Biochemist: Which surface of the target does the binder cover?

Structural biologist: A helical face of an ESAT-6-like protein from Eubacteriales, where charged side chains surround a partly nonpolar patch. The structures and outcomes here all come from computation, with nothing measured at the bench.

Biochemist: The target sequence is MAGQIRVTPEFLDLASSRMDAKIEEYQHLYTRLYEEIDRLSGSWQGKDHQAFVDQIRGFEGDFVKMAQLMREYSLYLKQSANAYRETQEQVCLASRRLQN

The starting nanobody, our first template, is QVQLQESGGGSVQPGGSLTLSCAASGYTFRIYDMGWFRQAPGKENEGVAAIDVLDDSTTYADSVKGRFTISRDNAKDTVYLRMNSLKPEDTAIYYCASGLYPLDKRSEWRYWGQGTQVTVSS

Here is the predicted structure of the unmutated complex.
């Protein structure tokens, strides 16, 4: 009892939906970062500025990869919810046979 | 300077094909979804196709599904719309756009091209 956690299909669906919302927020934040970096590239001239901008541009692929991983995890949660529902349905059908 | 430049439009007979291109420059193209929109005379702007930046999954308007194909080439910062089996009702100005929002929320798409005319008539 204590320390036992029950995972339901509804909990997994909710976690997937919350992850989807976080993916959207994450993409929104880093696109705004790159909008600012692109703006700075047009207005600031200097060797130190260019090195900083180049370093930030080097992270672009990492932000996208993280969002991709979050999307994969969200799909995993959704698939797990579906698998749980199928298992619950089979147990219910088997129980009805025993009652007869 | 942010620029989305469409090309490949023109006149074609019904049943014909065209491929539109959209070259992006002046911004970080590779972090956005890309989409194609169109506006026919006297009609509202309509989302046509979109490609998801995270997994390249595609979405199409029902009116073009099975006939149009969107693709992107991140090495060239370019998105394409291959249009087959064209019909007179496909006549419109076609725009490419960058955004992160559902195709039906046009106000949330950040950058837009100038448009290229596609005319389908016999």
């Amino acid at each position: 009892m204590a320390g036992q956690i029950r995972v339901t299909p509804e909990f997994l669906d909710l976690a997937s939906s919350r992850m989807d919302a976080k993916i959207e927020e994450y993409q929104h934040l880093y696109t705004r970062l790159y909008e600012e970096i692109d703006r700075l590239s047009g207005s600031w001239q200097g060797k130190d500025h260019q090195a900083f901008v180049d370093q930030i541009r080097g992270f672009e692929g990492d932000f996208v990869k993280m969002a991709q991983l979050m999307r994969e995890y969200s799909l995993y949660l959704k698939q797990s919810a579906n698998a749980y529902r199928e298992t619950q349905e089979q147990v219910c059908l088997a129980s009805r046979r025993l009652q007869n | 300077q942010v620029q989305l430049q469409e090309s490949g439009g023109g006149s074609v007979q019904p049943g014909g094909s065209l491929t539109l291109s959209c070259a992006a420059s002046g911004y970080t193209f590779r972090i956005y979804d890309m989409g194609w929109f169109r506006q026919a005379p006297g009609k509202e702007n309509e989302g046509v196709a979109a490609i998801d930046v995270l997994d390249d999954s595609t979405t199409y308007a029902d009116s073009v599904k099975g006939r149009f194909t969107i693709s992107r080439d991140n090495a060239k910062d370019t998105v394409y719309l291959r249009m087959n089996s064209l019909k007179p009702e496909d006549t419109a100005i076609y725009y490419c756009a960058s955004g992160l929002y559902p195709l039906d929320k046009r106000s949330e798409w950040r950058y837009w091209g100038q448009g290229t005319q596609v005319t389908v008539s016999s």

Numbering is sequential along each chain, and edits are always in the binder. The first candidate is Thr28→Gln/Asp55→Trp. Thr28 in CDR1 touches target Tyr34 and Glu60 and hydrogen-bonds to Asp38; Asp55 in CDR2 pairs with target Arg71. Does predicted binding drop?

Structural biologist: Yes, predicted binding drops sharply, and no reliable pose emerges. Tryptophan cannot form the salt bridge, which may matter, but either edit could be responsible.

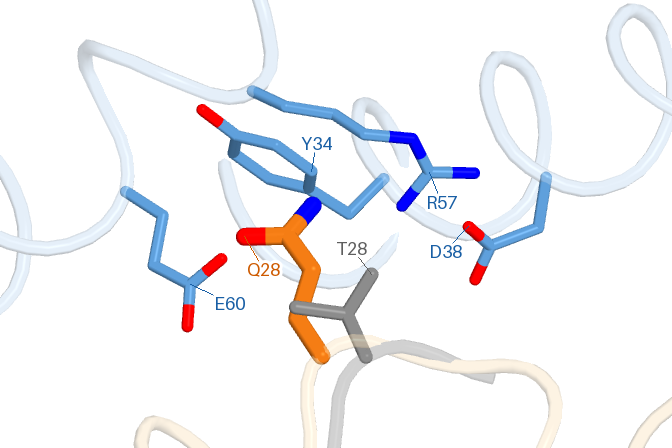
Thr28→Gln overlaid on the template's pose near target Tyr34, Asp38 and Glu60, with the old side chain gray, the new one orange and target residues blue. Throughout, dashed lines are the polar contacts of just the one model drawn; the discussion ignores those that don't recur across predictions.

Biochemist: Val53 in CDR2 grazes target Gln27 and Gln68. Is Val53→Leu predicted to bind less well than the template?

Structural biologist: Yes, weaker binding is predicted. Leucine makes no lasting contact, and neighboring Leu54 loses its packing on target Gln27 and its backbone hydrogen bond to Gln68. The longer side chain probably shifts the loop.

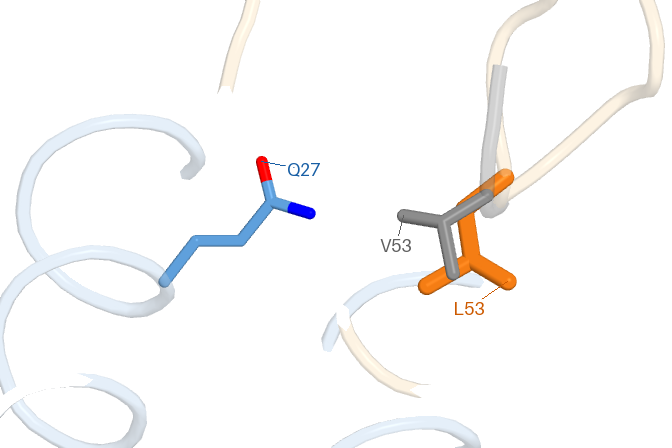
Val53→Leu beside target Gln27.

Biochemist: Tyr32 rests on target Thr31 and hydrogen-bonds to Glu35. In CDR3, Tyr101 packs against and hydrogen-bonds to target His28, while Tyr111 brushes Glu35. Would Tyr32→His/Tyr101→Phe/Tyr111→Pro improve on the template?

Structural biologist: No, it is a predicted setback. His32 and Phe101 keep the packing without the hydrogen bonds, Pro111 loses touch, and binder Arg110 loses its salt bridge to target Glu35. Poorer polar pairing is a plausible cause.

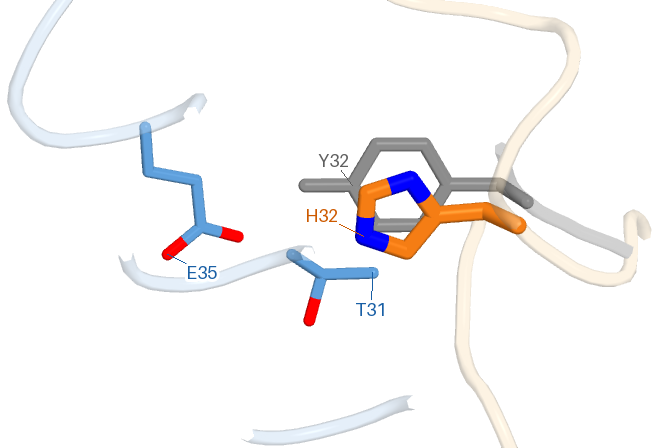
Tyr32→His with target Thr31 and Glu35.

Biochemist: Leu100 lies against target Gln27, His28 and Thr31, Tyr101 against His28, and Arg110 pairs with Glu35. Is Leu100→Gly/Tyr101→Arg/Arg110→Leu expected to gain or lose affinity?

Structural biologist: It is predicted to lose a great deal, with no dependable placement. Nonpolar bulk and a charge pair disappear together, so their effects cannot be separated.

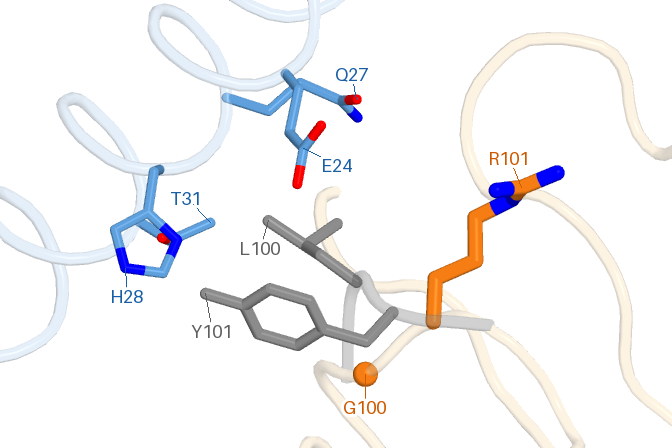
Tyr101→Arg and Leu100→Gly superimposed on the template's pose by target Glu24, Gln27, His28 and Thr31.

Biochemist: Ile31 nestles among target Tyr30, Thr31, Tyr34 and Val64. Leu54 meets target Gln27, Ala67, Gln68 and Arg71, and Tyr111 skims Glu35. Does Ile31→Leu/Leu54→Thr/Tyr111→Val improve or spoil modelled binding?

Structural biologist: It spoils predicted binding badly, leaving the pose uncertain. Short, polar threonine may fill leucine's niche poorly, though that edit is not isolated.

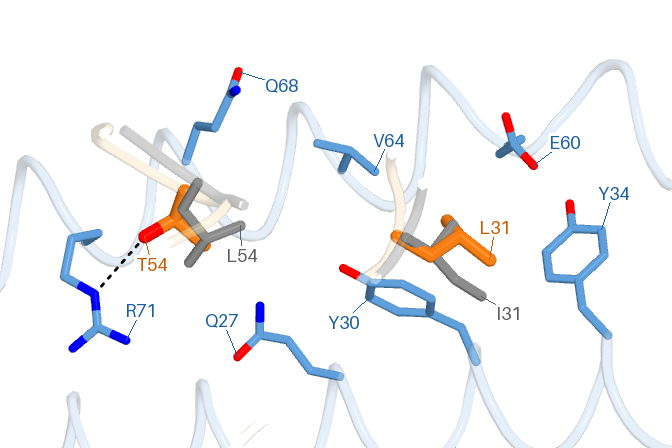
Leu54→Thr and Ile31→Leu among target Gln27, Tyr30, Tyr34, Val64, Gln68 and Arg71.

Biochemist: With Ile31 on that nonpolar patch and Tyr101 on target His28, in which direction does Ile31→Thr/Tyr101→His push computed binding?

Structural biologist: Downward, in the prediction. His101 hydrogen-bonds to target Glu24 and His28, but the binder's new Thr31 touches only target Tyr30 and Glu60. Lost nonpolar packing may outweigh the added polar contact.

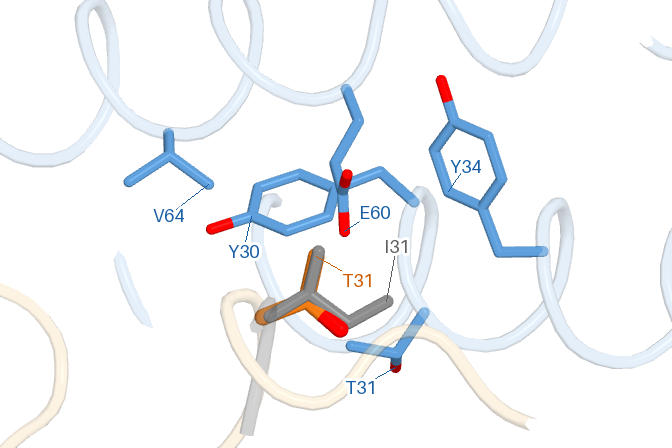
Ile31→Thr facing target Tyr30, Thr31, Tyr34, Glu60 and Val64.

Biochemist: Judge Tyr32→Ala/Tyr101→Ile, which replaces the rings touching target Thr31, Glu35 and His28. Does predicted binding fall?

Structural biologist: Yes, steeply in the model, which finds no convincing arrangement. Alanine cannot supply Tyr32's ring or hydroxyl, a possible cause, though isoleucine may contribute.

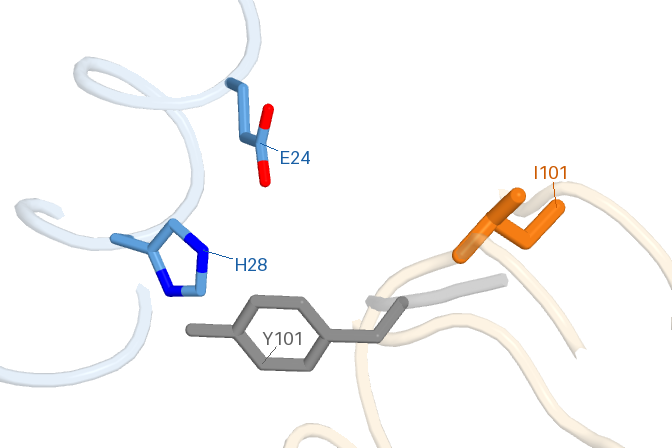
Tyr101→Ile near target Glu24 and His28.

Biochemist: Is Leu100→Gly alone, at the contact with target Gln27, His28 and Thr31, expected to bind less well?

Structural biologist: Yes, far weaker binding is predicted, and the pose becomes unreliable. This edit suffices by itself, probably because glycine removes the packing against the helix and loosens CDR3.

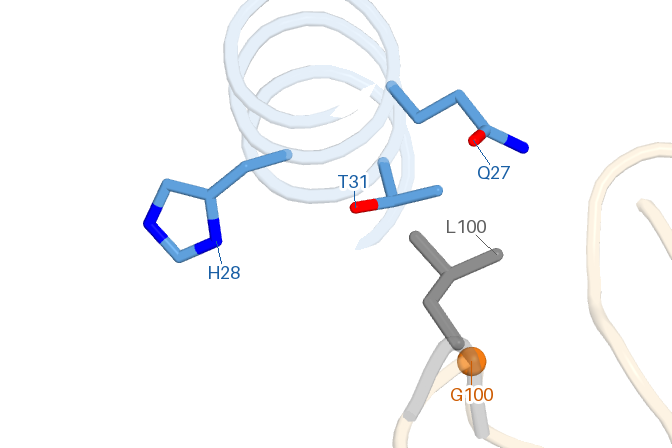
Leu100→Gly opposite target Gln27, His28 and Thr31.

Biochemist: Ile31 sits by target Tyr34 and Val64, Leu54 by Ala67 and Arg71, and Thr58 has no regular partner. Would Ile31→Phe/Leu54→Arg/Thr58→Ala be an improvement?

Structural biologist: No, a large predicted setback, without a trustworthy pose. Phenylalanine may crowd its patch, and arginine would bring positive charge close to target Arg71.

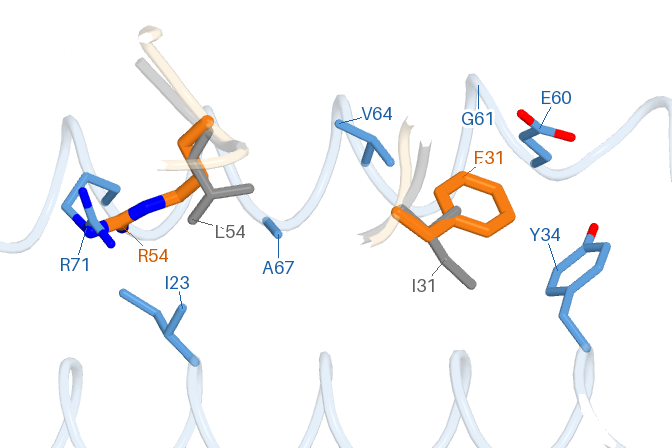
Leu54→Arg and Ile31→Phe laid onto the template's pose near target Tyr34, Val64, Ala67 and Arg71.

Biochemist: Assess Tyr101→Ser, replacing the side chain that packs and hydrogen-bonds at target His28. Is it expected to gain or lose affinity?

Structural biologist: It is predicted to gain, and becomes the template. Serine makes no persistent contact, but binder Glu108 now hydrogen-bonds to His28. A smaller residue may let CDR3 settle differently, though the contacts explain the gain only partly.

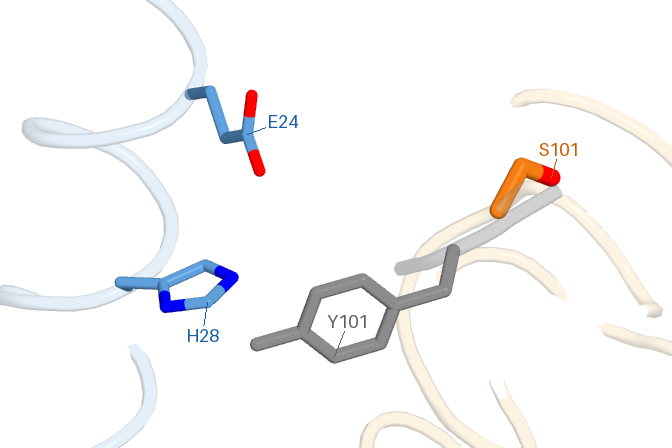
Tyr101→Ser near target Glu24 and His28.

Biochemist: Ile31 still touches target Tyr30, Thr31, Tyr34 and Val64, while Tyr111 grazes Glu35 and Asp38. Does Ile31→Leu/Tyr111→Trp help or harm?

Structural biologist: It harms predicted binding. Leu31 trades target Val64 for Glu60, and Trp111 only skims Glu35. Binder Arg30 and Tyr32 gain polar links to target Glu60 and Glu35, but Thr28 loses its packing and Glu108 its hydrogen bond. That mixed exchange offers no clear cause.

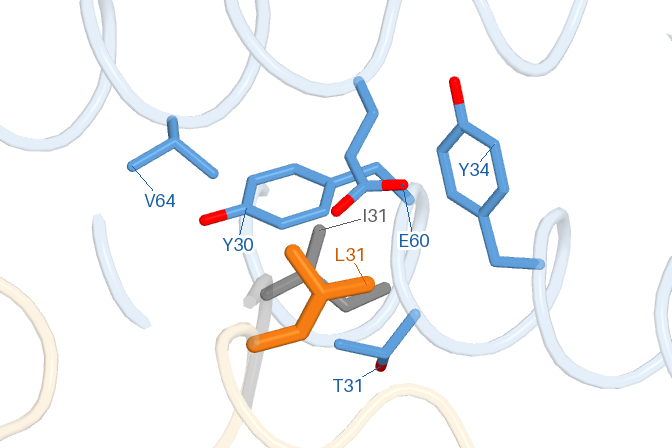
Ile31→Leu among target Tyr30, Thr31, Tyr34, Glu60 and Val64.

Biochemist: Arg30 lightly touches target Glu60 and Val64, Leu54 occupies its niche by Ala67, and Leu100 rests on Gln27 and His28. Which way does Arg30→Asn/Leu54→Val/Leu100→Ser move modelled binding?

Structural biologist: Far downward, by prediction, with no credible pose. Shrinking both leucines probably strips away important packing, consistent with the glycine result at position 100.

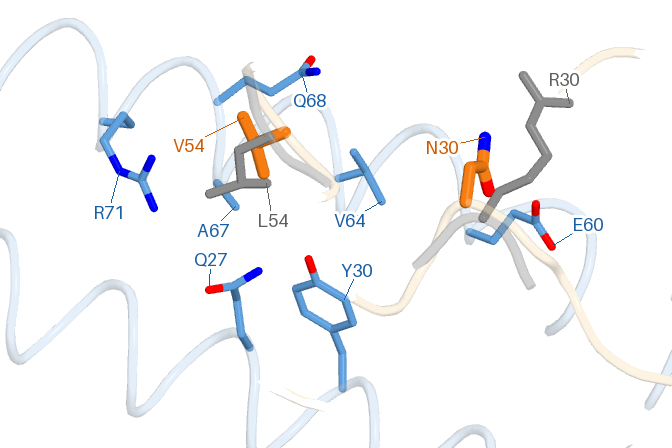
Leu54→Val and Arg30→Asn placed on the template's pose near target Gln27, Glu60, Val64, Ala67 and Gln68.

Biochemist: Lys105 in CDR3 forms a salt bridge with target Glu24. Does computed binding drop with Lys105→Arg?

Structural biologist: No, predicted binding holds steady, and the template stays. Arginine keeps the bridge, suggesting that either positive side chain serves. Binder Tyr32 gains a hydrogen bond to target Glu35 as Glu108 loses its own to His28.

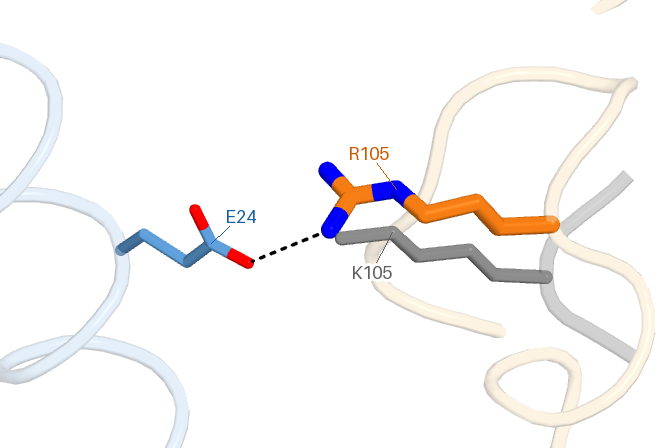
Lys105→Arg with target Glu24.

Biochemist: Tyr32 leans on target Thr31, Leu54 on Ala67 and its neighbors, and Leu100 on Gln27 and His28. Is Tyr32→Thr/Leu54→Phe/Leu100→His expected to bind less well than the template?

Structural biologist: Yes, much weaker binding is predicted, and the placement is unresolved. Rigid rings may fit the leucine sites poorly, but losing the tyrosine could also account for it.

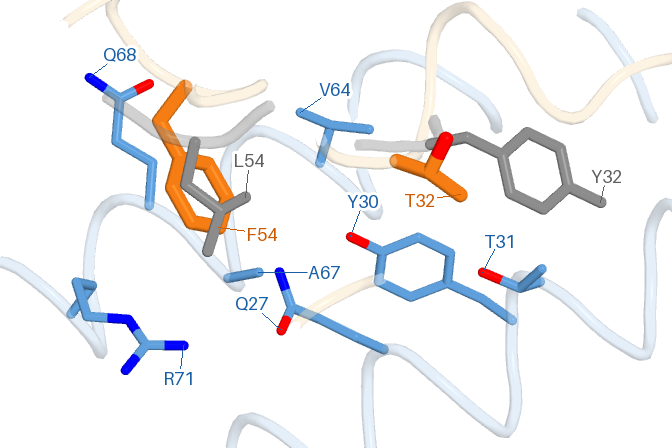
Leu54→Phe and Tyr32→Thr near target Gln27, Thr31, Ala67, Gln68 and Arg71.

Biochemist: Ile31 covers the nonpolar patch, Asp33 has no stable target contact, and Lys105 pairs with target Glu24. Would Ile31→Leu/Asp33→Asn/Lys105→Arg improve on the template?

Structural biologist: Yes, a predicted improvement, and all three edits carry forward. Leu31 packs against target Thr31, Tyr34 and Glu60, and Arg105 keeps the bridge. Binder Arg30 pairs with target Glu60 and Tyr32 bonds to Glu35, although Thr28 loses packing and Glu108 leaves target His28 and sits near like-charged Glu24. Asn33 touches nothing steadily. Removing a negative charge might suit this acidic region, but no edit can claim sole credit.

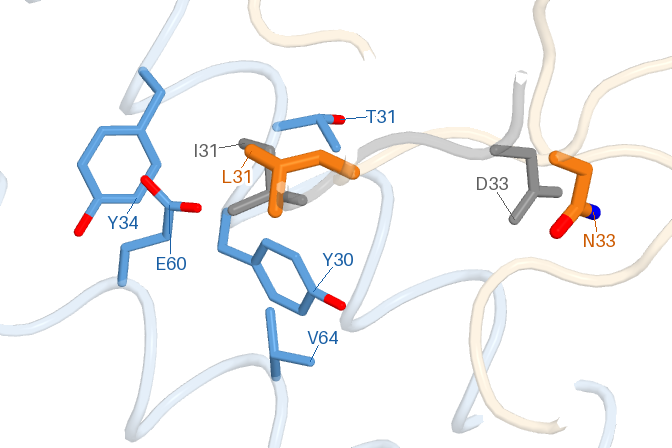
Ile31→Leu and Asp33→Asn near target Tyr30, Thr31, Tyr34, Glu60 and Val64.

Biochemist: Arg106 has no consistent partner, and Tyr111 now hydrogen-bonds to target Glu35. Is Arg106→Ala/Tyr111→Trp expected to gain or lose affinity?

Structural biologist: It is predicted to gain, and becomes the template. Ala106 makes no steady contact, Trp111 merely brushes Glu35, and Leu31 and Leu100 lose their packing on target Tyr34 and Thr31, respectively. These contacts do not explain the gain.

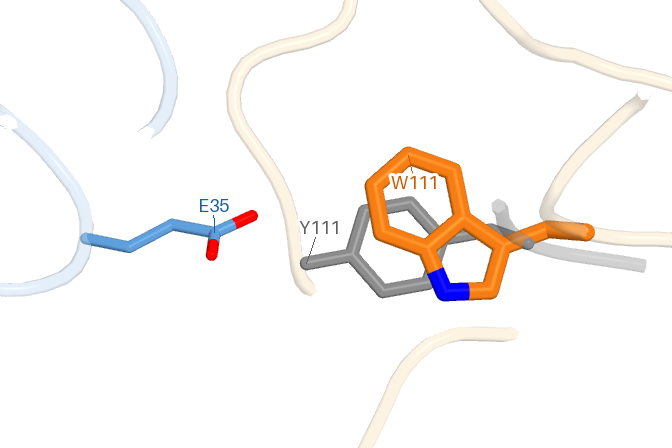
Tyr111→Trp beside target Glu35.

Biochemist: Which design is best overall?

Structural biologist: That last one, which carries Ile31→Leu/Asp33→Asn/Tyr101→Ser/Lys105→Arg/Arg106→Ala/Tyr111→Trp. It is predicted to bind far better than the start, with a confidently modelled interface.

Its sequence is QVQLQESGGGSVQPGGSLTLSCAASGYTFRLYNMGWFRQAPGKENEGVAAIDVLDDSTTYADSVKGRFTISRDNAKDTVYLRMNSLKPEDTAIYYCASGLSPLDRASEWRWWGQGTQVTVSS

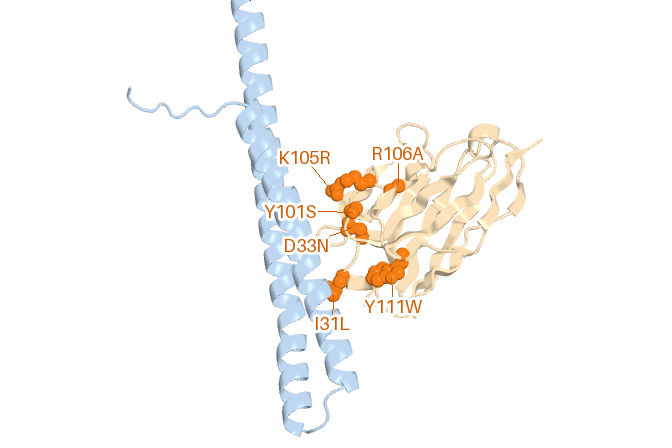
The whole final complex, with the target pale blue, the binder pale orange and side chains that differ from the start as orange spheres.

Biochemist: What does this target want from a binder?

Structural biologist: The predictions favor nonpolar packing ringed by complementary charges. Binder Leu54 lies by target Ala67, Leu100 against Gln27 and His28, and a leucine or isoleucine at 31 against target Thr31, which binder Tyr32 also covers while bonding to Glu35. Binder Asp52 and Asp55 pair with target Arg71, while positive side chains at 30, 105 and 110 meet target Glu60, Glu24 and Glu35. Serine is favored over tyrosine at 101.

The predictions argue against glycine at 100 and leucine at 53. Every candidate replacing Tyr32 or Leu54 also fares worse, though always with other edits present. Some edits, such as Ile31→Leu and Tyr111→Trp, appear in both gains and losses, so they are favored only in context.